# Substitutions in a nanobody against a DUF1330 protein

The target is a DUF1330 domain-containing protein from Hyphomonadaceae.

Target sequence: MPAFIVATVEIQDLDKFKAYATTIAGLAEQYGGESVVKGAAIDVLEGSAPAGERIVVTRFPDEASARAYIADPVYADGKARRAGAATVCMRLVVT

Starting nanobody, numbered sequentially along the chain: EVQLVESGGGVVQPGGSLRLSCAASGFTFSKYIMYWYRQAAGIERELIAAIMTDGGTYYVDSVKGRFTISRDNSENTMYLQMNSLRAEDTGLYYCARRELRFRGGRLVEATLSWGQGTLVTVSS

Predicted structure:
Amino acid sequence: MPAFIVATVEIQDLDKFKAYATTIAGLAEQYGGESVVKGAAIDVLEGSAPAGERIVVTRFPDEASARAYIADPVYADGKARRAGAATVCMRLVVT
Amino acid sequence: EVQLVESGGGVVQPGGSLRLSCAASGFTFSKYIMYWYRQAAGIERELIAAIMTDGGTYYVDSVKGRFTISRDNSENTMYLQMNSLRAEDTGLYYCARRELRFRGGRLVEATLSWGQGTLVTVSS
């Protein structure tokens, strides 16, 4: 049963966000993750979203794989380093 | 079979240096993020450094600036250069790789494969 991590991202500090992205580069692949949407801009068809919001979607083999990725200490450290650099809302979707 | 063999540990004085090695076999080394953990007496193993497949590095604050992780994919070997060693760096040092086990398409185990460890003792 595939699982998806769906993140909405508003970048405030590009240099710090790049540092975060570098810290975790390739980490999702270690847990079987595959990038589906790589920070695409949003075109709102109904409702509203923050201006400039981007979407990141990563598919994992299952829920446990996605949760194991988020629990990796390298991810946790990268998340701490992005504090103040971006507003992130991250959702786990299990199908 | 995944095998990781740490070496290079020893006894050094404070301020000294050591270089640890991790010889890897049984997997495509260049495709994996590799980790160094350490375990001091009476505490849990802690991550201290990681090196990404593209050579990007991560360090915990306590070793940043003193330790350098590197890898040689042609030799299937990871290294940890430890400088300005302190008494609190004493412990067993392990290299590790992420290990996943699936059953029926579900992840049933997410753990680390690691070796026997190499002992680093910093004392005067």
């Amino acid at each position: 049963m595939p699982a998806f991590i769906v993140a909405t991202v508003e970048i405030q500090d590009l240099d710090k966000f790049k540092a975060y992205a570098t810290t975790i580069a390739g980490l999702a692949e270690q847990y079987g993750g595959e990038s589906v949407v790589k920070g695409a801009a949003i075109d709102v068809l109904e409702g509203s979203a923050p201006a400039g919001e981007r979407i990141v979607v990563t598919r994992f083999p299952d829920e446990a794989s996605a949760r194991a990725y988020i629990a990796d200490p390298v991810y946790a450290d990268g998340k701490a380093r992005r504090a103040g650099a971006a507003t992130v809302c991250m959702r786990l979707v299990v199908t | 079979e995944v095998q990781l063999v740490e070496s290079g540990g020893g006894v050094v004085q404070p301020g000294g240096s050591l270089r640890l090695s991790c010889a890897a076999s049984g997997f495509t080394f260049s495709k994996y993020i590799m980790y160094w953990y350490r375990q001091a007496a009476g505490i849990e193993r802690e991550l201290i450094a990681a090196i990404m497949t593209d050579g990007g590095t991560y360090y915990v604050d306590s070793v940043k600036g003193r330790f350098t992780i590197s890898r040689d994919n042609s030799e299937n070997t990871m290294y940890l250069q430890m400088n300005s060693l302190r008494a609190e760096d004493t412990g067993l040092y392990y290299c590790a790789r992420r290990e996943l086990r699936f059953r029926g398409g579900r992840l049933v185990e997410a753990t680390l494969s690691w070796g026997q460890g190499t002992l680093v003792t910093v004392s005067s």

All structures are computed models, and the outcomes drawn from them are predictions rather than measurements.

## 1. Lys31Ile

Binder Lys31, in CDR1, makes a backbone hydrogen bond to target Gln30. With isoleucine, predicted binding is essentially unchanged, so the starting design remains the parent. The bond persists, probably because it needs no particular side chain, and binder Met52 gains contact with target Thr23.

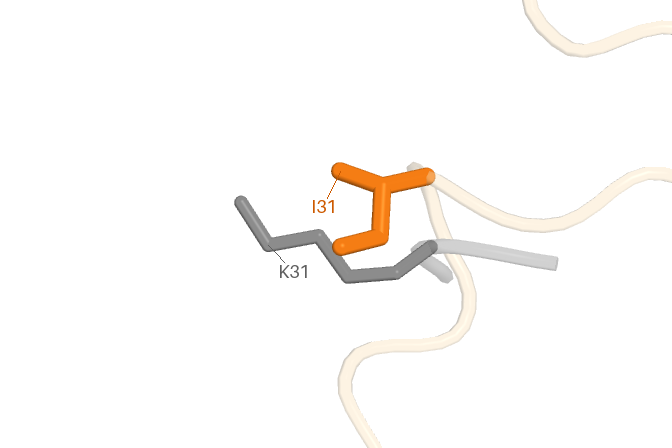
Lys31Ile, with the old side chain gray and the new orange; target residues, otherwise blue, are too distant to appear. Here and below, any dashes link polar atoms that lie close in one sampled model; the text goes by what most predictions agree on, which may be fewer bonds.

## 2. Asp54Asn

Binder Asp54, in CDR2, has no consistent target partner. Asparagine is predicted to strengthen binding, and this design becomes the parent. Asn54 only grazes target Ala25, which explains little, although shedding a negative charge may help.

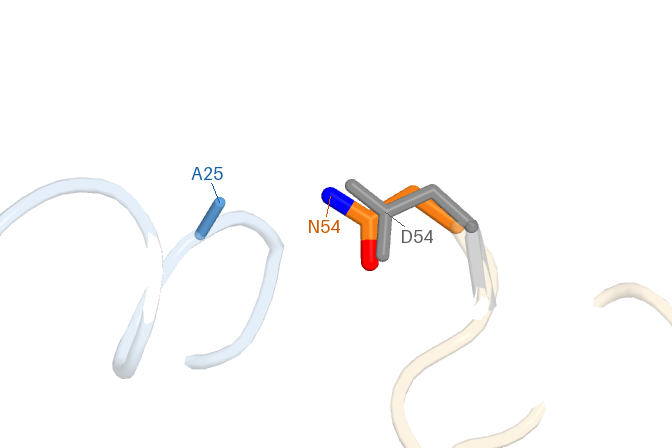
Asp54Asn beside target Ala25.

## 3. Tyr35Phe

In the binder's CDR1, Tyr35 hydrogen-bonds to target Asp72. Phenylalanine is predicted to destabilize the complex severely, and the parent stays. No reliable binding arrangement emerges. Since only the hydroxyl is removed, its bond to the carboxylate likely anchors the interface.

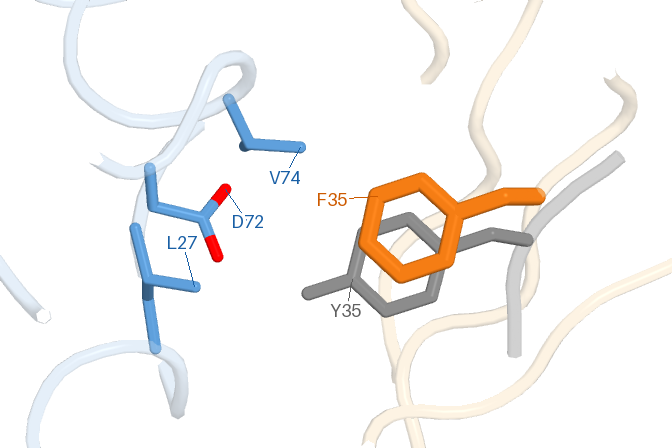
Tyr35Phe with target Leu27, Asp72 and Val74.

## 4. Tyr35Phe and Arg106Ser

This design pairs phenylalanine at binder Tyr35, the partner of target Asp72, with serine at CDR3 Arg106, which brushes target Asp62. It is far inferior by the score and is dropped. Its placement is uncertain, and the missing hydroxyl alone could account for that.

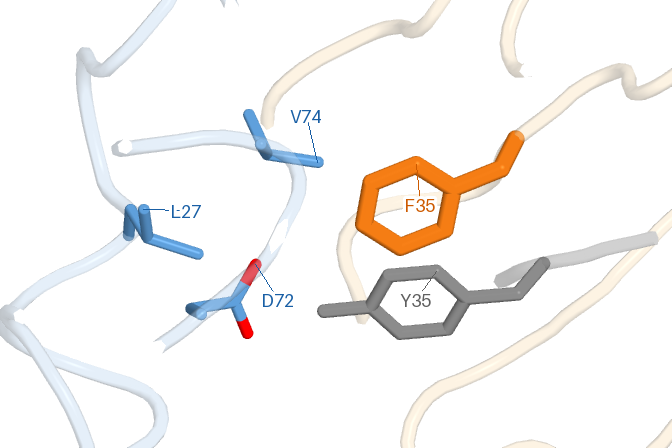
Tyr35Phe, one of the paired substitutions, near target Leu27, Asp72 and Val74.

## 5. Arg98Leu

Binder Arg98, in CDR3, forms a salt bridge with target Asp72 and both hydrogen-bonds to and lies against target Tyr31. Leucine is predicted to stabilize the complex and is carried forward.

The binder shifts, and Leu98 rests on target Pro73. Binder Tyr35 gains packing against target Asp72 and Pro73, while binder Ile33 trades target Leu27 for Tyr31. Binder Lys31 and Ile33 lose their backbone bonds to target Gln30. A better nonpolar fit seems to outweigh the lost polar bonds, which come at the cost of displacing water.

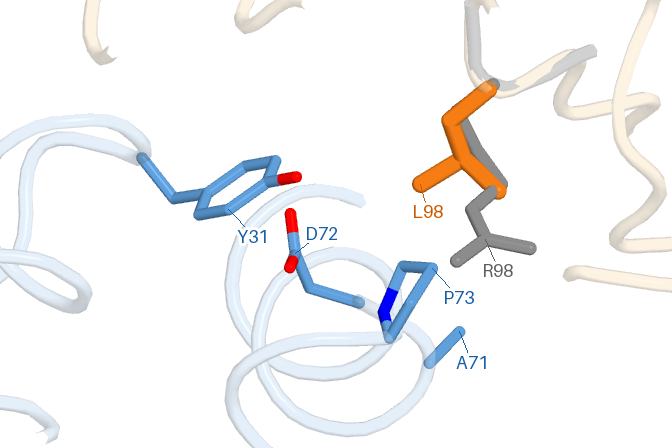
Arg98Leu, with the old binder overlaid on the new pose, near target Tyr31, Ala71, Asp72 and Pro73.

## 6. Tyr35Arg

Binder Tyr35 now lies against target Asp72 and Pro73, still hydrogen-bonding to the former. Arginine is predicted to weaken binding greatly and is not kept. The binder has no dependable position, suggesting that a charge complementary to Asp72 cannot replace the ring and hydroxyl.

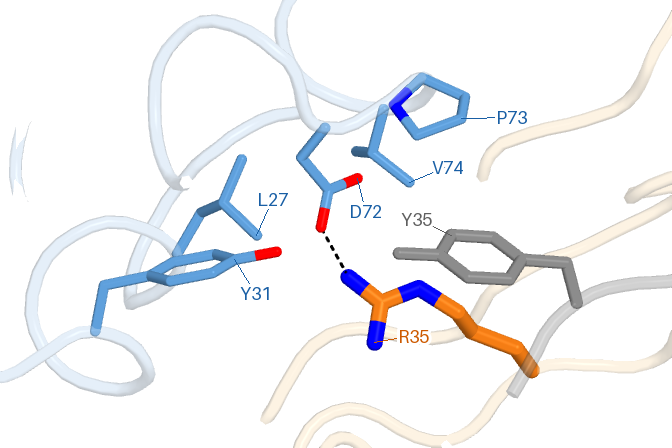
Tyr35Arg among target Leu27, Tyr31, Asp72, Pro73 and Val74.

## 7. Met52Phe and Phe102Ile

Binder Met52, in CDR2, touches target Gly26, Leu27 and Gln30, while Phe102, in CDR3, touches target Ala64. The double substitution is superior by the score and gives the next parent.

Both new residues keep those partners. Binder Tyr35 adds target Val74, and binder Leu107 adds target Ala68. A flat ring may suit the surface at Gly26, and a smaller side chain may sit better on Ala64, but neither substitution can be credited alone.

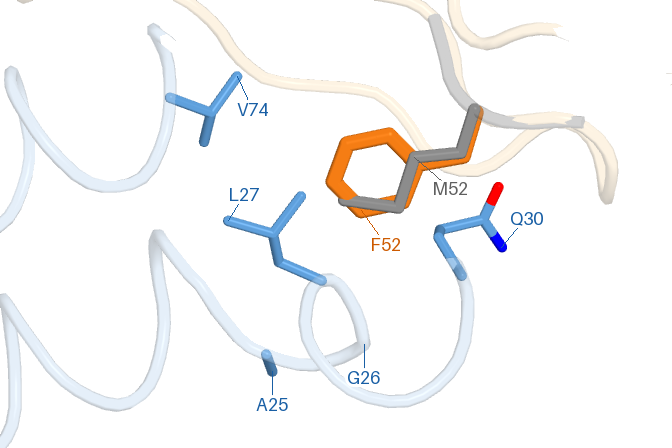
Met52Phe with target Ala25, Gly26, Leu27, Gln30 and Val74.

## 8. Phe52Asn and Arg106His

Binder Phe52 covers target Gly26, Leu27 and Gln30. Binder Arg106 forms a salt bridge with target Glu63, close to the target's like-charged Arg67. Together, the substitutions are predicted to destabilize the complex sharply and are discarded. No trustworthy arrangement remains; lost packing, the lost salt bridge or both could be responsible.

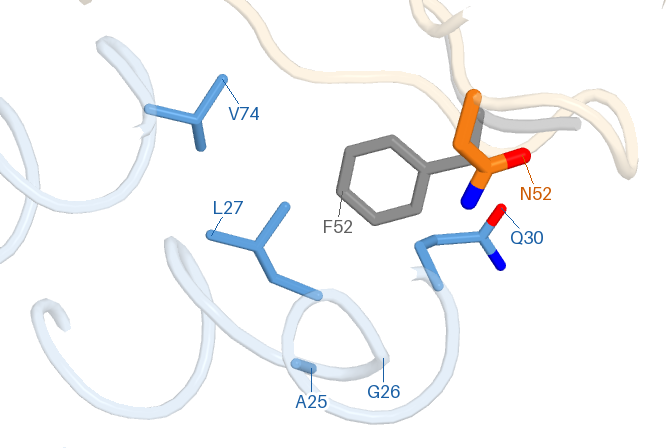
Phe52Asn near target Gly26, Leu27 and Gln30.

## 9. Leu107Trp

In CDR3, binder Leu107 sits against the target's helical Ala64, Arg67 and Ala68. Tryptophan is predicted to weaken binding, so leucine stays. Trp107 merely skims Arg67, binder Val108 takes up Ala64 and Arg67, and binder Tyr35 loses target Val74. The indole is probably too bulky for this patch.

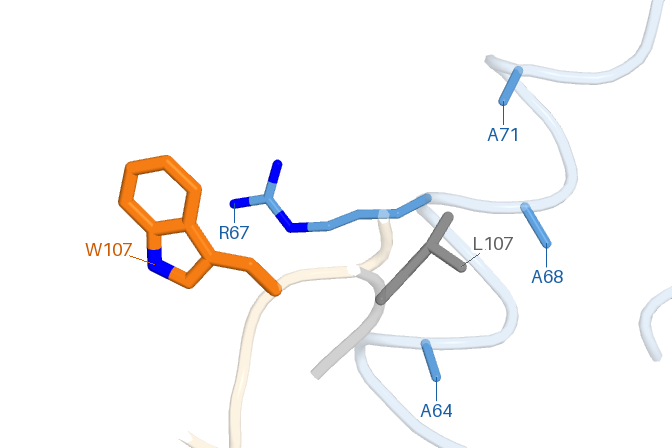
Leu107Trp with target Ala64, Arg67, Ala68 and Ala71.

## 10. Tyr58Val

Binder Tyr58, in CDR2, contacts target Thr23, Val74 and Asp77 and hydrogen-bonds to Asp77 and Arg81. The valine design is comparable by the score, and the parent stands. Val58 retains only Val74, suggesting that those hydrogen bonds bring little net benefit.

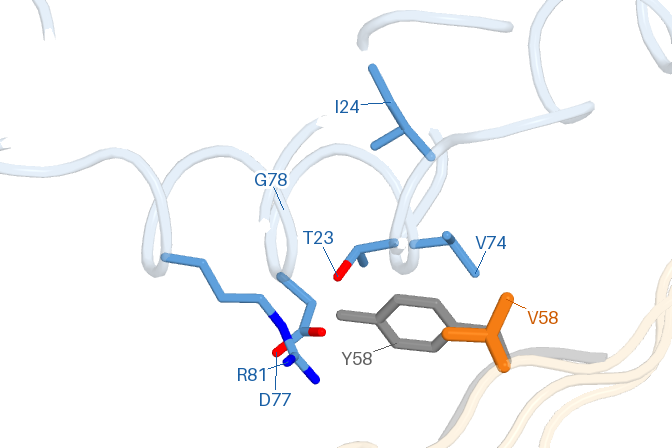
Tyr58Val near target Thr23, Val74, Asp77 and Arg81.

## 11. Tyr35Gln

Binder Tyr35 spans target Asp72, Pro73 and Val74 while bonding to Asp72. Glutamine is predicted to destabilize the complex substantially and is rejected. The binder cannot be placed with confidence. A flexible amide can donate a hydrogen bond, but presumably lacks tyrosine's reach and packing surface.

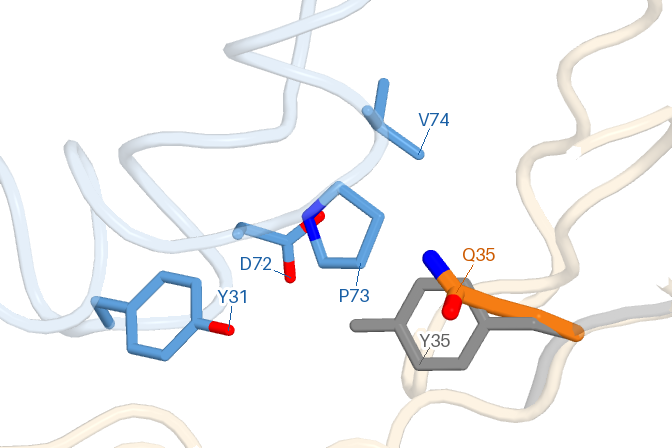
Tyr35Gln, overlaid on the parent's pose, with target Tyr31, Asp72, Pro73 and Val74.

## 12. Tyr58Leu

Leucine replaces binder Tyr58, which engages target Thr23, Val74, Asp77 and Arg81. By the score this design is far inferior, so tyrosine remains. Leu58 touches only Thr23, and the binder's framework Leu47 leaves target Pro73 and Val74 for Asp77. Because valine is tolerated, the likely cause is leucine's shape disturbing the packing around Val74.

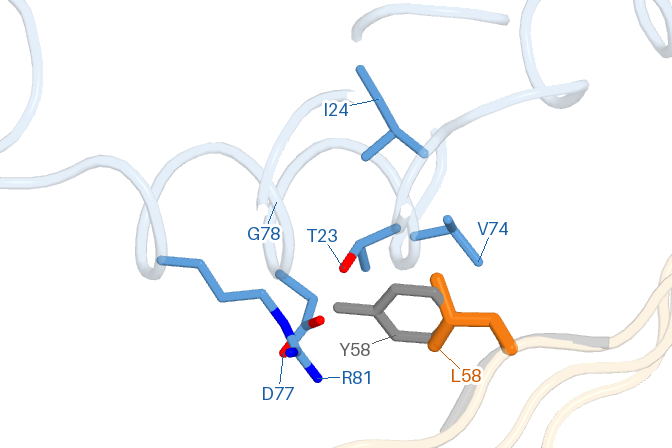
Tyr58Leu near target Thr23, Val74, Asp77 and Arg81.

## 13. Thr53Gly and Ile102Phe

Binder Thr53, in CDR2, makes backbone and side-chain hydrogen bonds to target Gln30, and binder Ile102 touches target Ala64. The pair of substitutions is predicted to weaken binding and is set aside.

Gly53 keeps only the backbone bond, while Phe102 still meets Ala64. Binder Tyr35, Phe52 and Arg106 lose target Val74, Gln30 and Glu63, respectively. A looser CDR2 or the restored bulk in CDR3 could contribute.

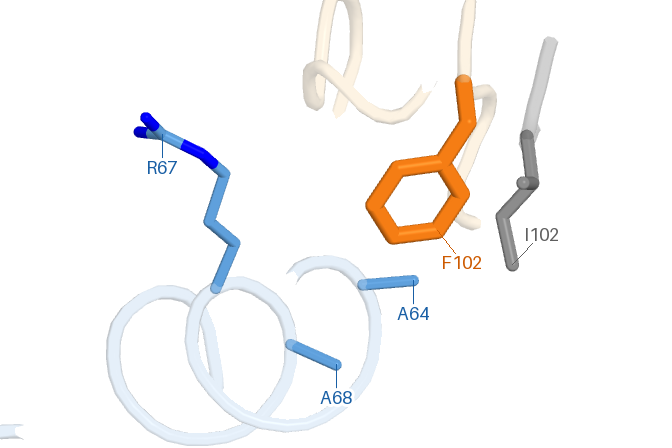
Ile102Phe with target Ala64, Arg67 and Ala68.

## 14. Tyr35His and Tyr58Ala

Two binder tyrosines change: Tyr35, on target Asp72 through Val74, and Tyr58, on target Thr23, Val74, Asp77 and Arg81. This combination is predicted to weaken binding drastically and is not retained. It yields no credible pose. The other results at position 35 make histidine a suspect, though alanine may share the blame.

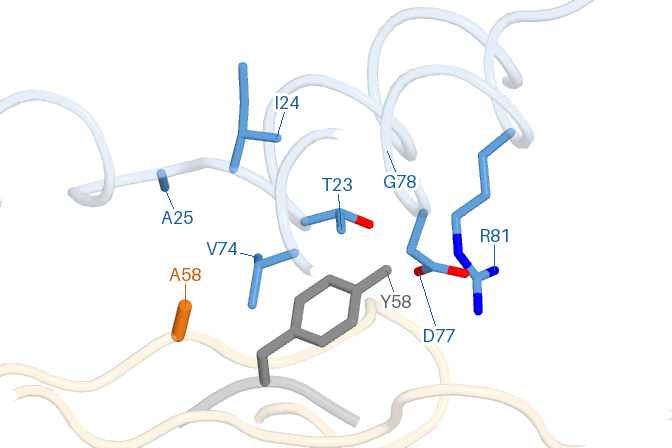
Tyr58Ala near target Thr23, Val74, Asp77 and Arg81.

## 15. Ala50Gln

Binder Ala50, in CDR2, lightly touches target Val74. Glutamine is predicted to destabilize the complex greatly, and alanine is retained. No convincing arrangement is available to explain this, but a longer polar side chain may crowd the nonpolar contacts around Val74.

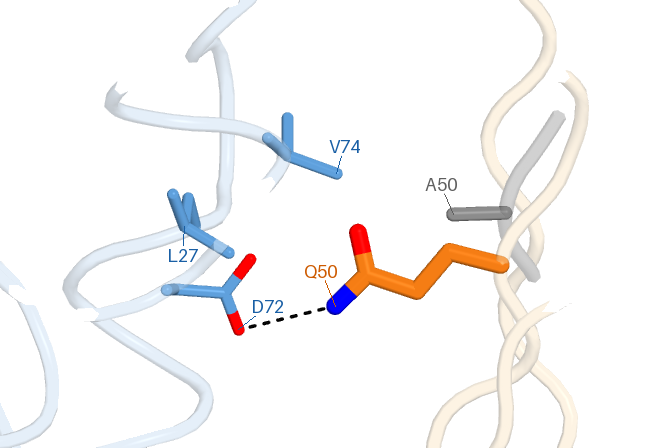
Ala50Gln with target Leu27, Asp72 and Val74.

## 16. Val108Leu

Binder Val108, in CDR3, makes no lasting target contact. Leucine leaves predicted binding about the same, and the parent is kept. Leu108 also lacks a steady partner, which probably explains the indifference.

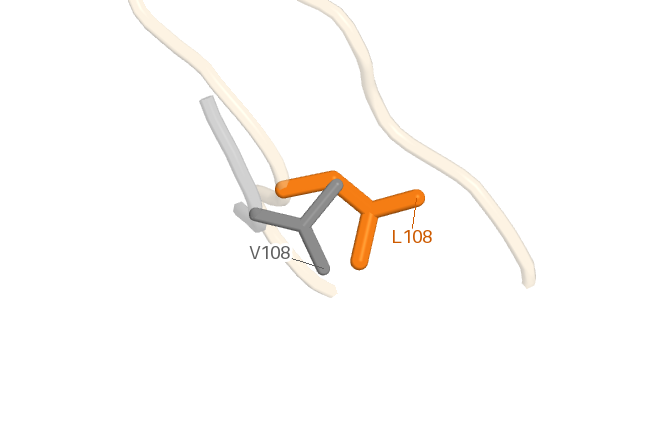
Val108Leu, with no target residue near enough to draw.

## What this target wants from a binder

The best design is design 7, carrying Asp54Asn, Arg98Leu, Met52Phe and Phe102Ile. It is far superior to the start by the score, and its interface is predicted with moderate confidence.

Final sequence: EVQLVESGGGVVQPGGSLRLSCAASGFTFSKYIMYWYRQAAGIERELIAAIFTNGGTYYVDSVKGRFTISRDNSENTMYLQMNSLRAEDTGLYYCARLELRIRGGRLVEATLSWGQGTLVTVSS

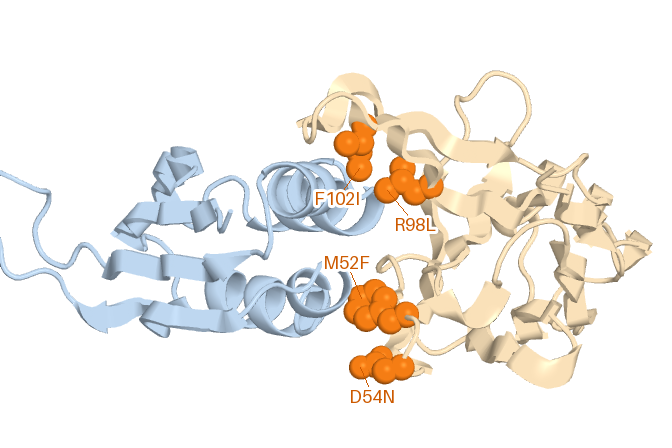
The final complex, with the target pale blue, the binder pale orange and the substituted side chains as orange spheres.

Above all, the predictions favor tyrosine at binder position 35, bonding to target Asp72 and lying across Pro73 and Val74. Binder leucines 47, 98 and 112 add nonpolar contact with Pro73, and at 98 leucine is preferred even to a salt-bridging arginine.

Around target Gly26 to Tyr31, the favored binder offers hydrophobic Ile33 and Phe52, hydrogen-bonding Thr53 and, nearby, neutral Asn54. Along target Glu63 to Ala68, it offers aliphatic Leu100, Ile102 and Leu107, plus a salt bridge from Arg106. The preferences at 52, 53, 102 and 106 rest only on paired substitutions. Binder position 58 accepts tyrosine or valine, both of which reach target Val74.

The predictions argue against replacing binder Tyr35, and against glutamine at 50, leucine at 58 or tryptophan at 107.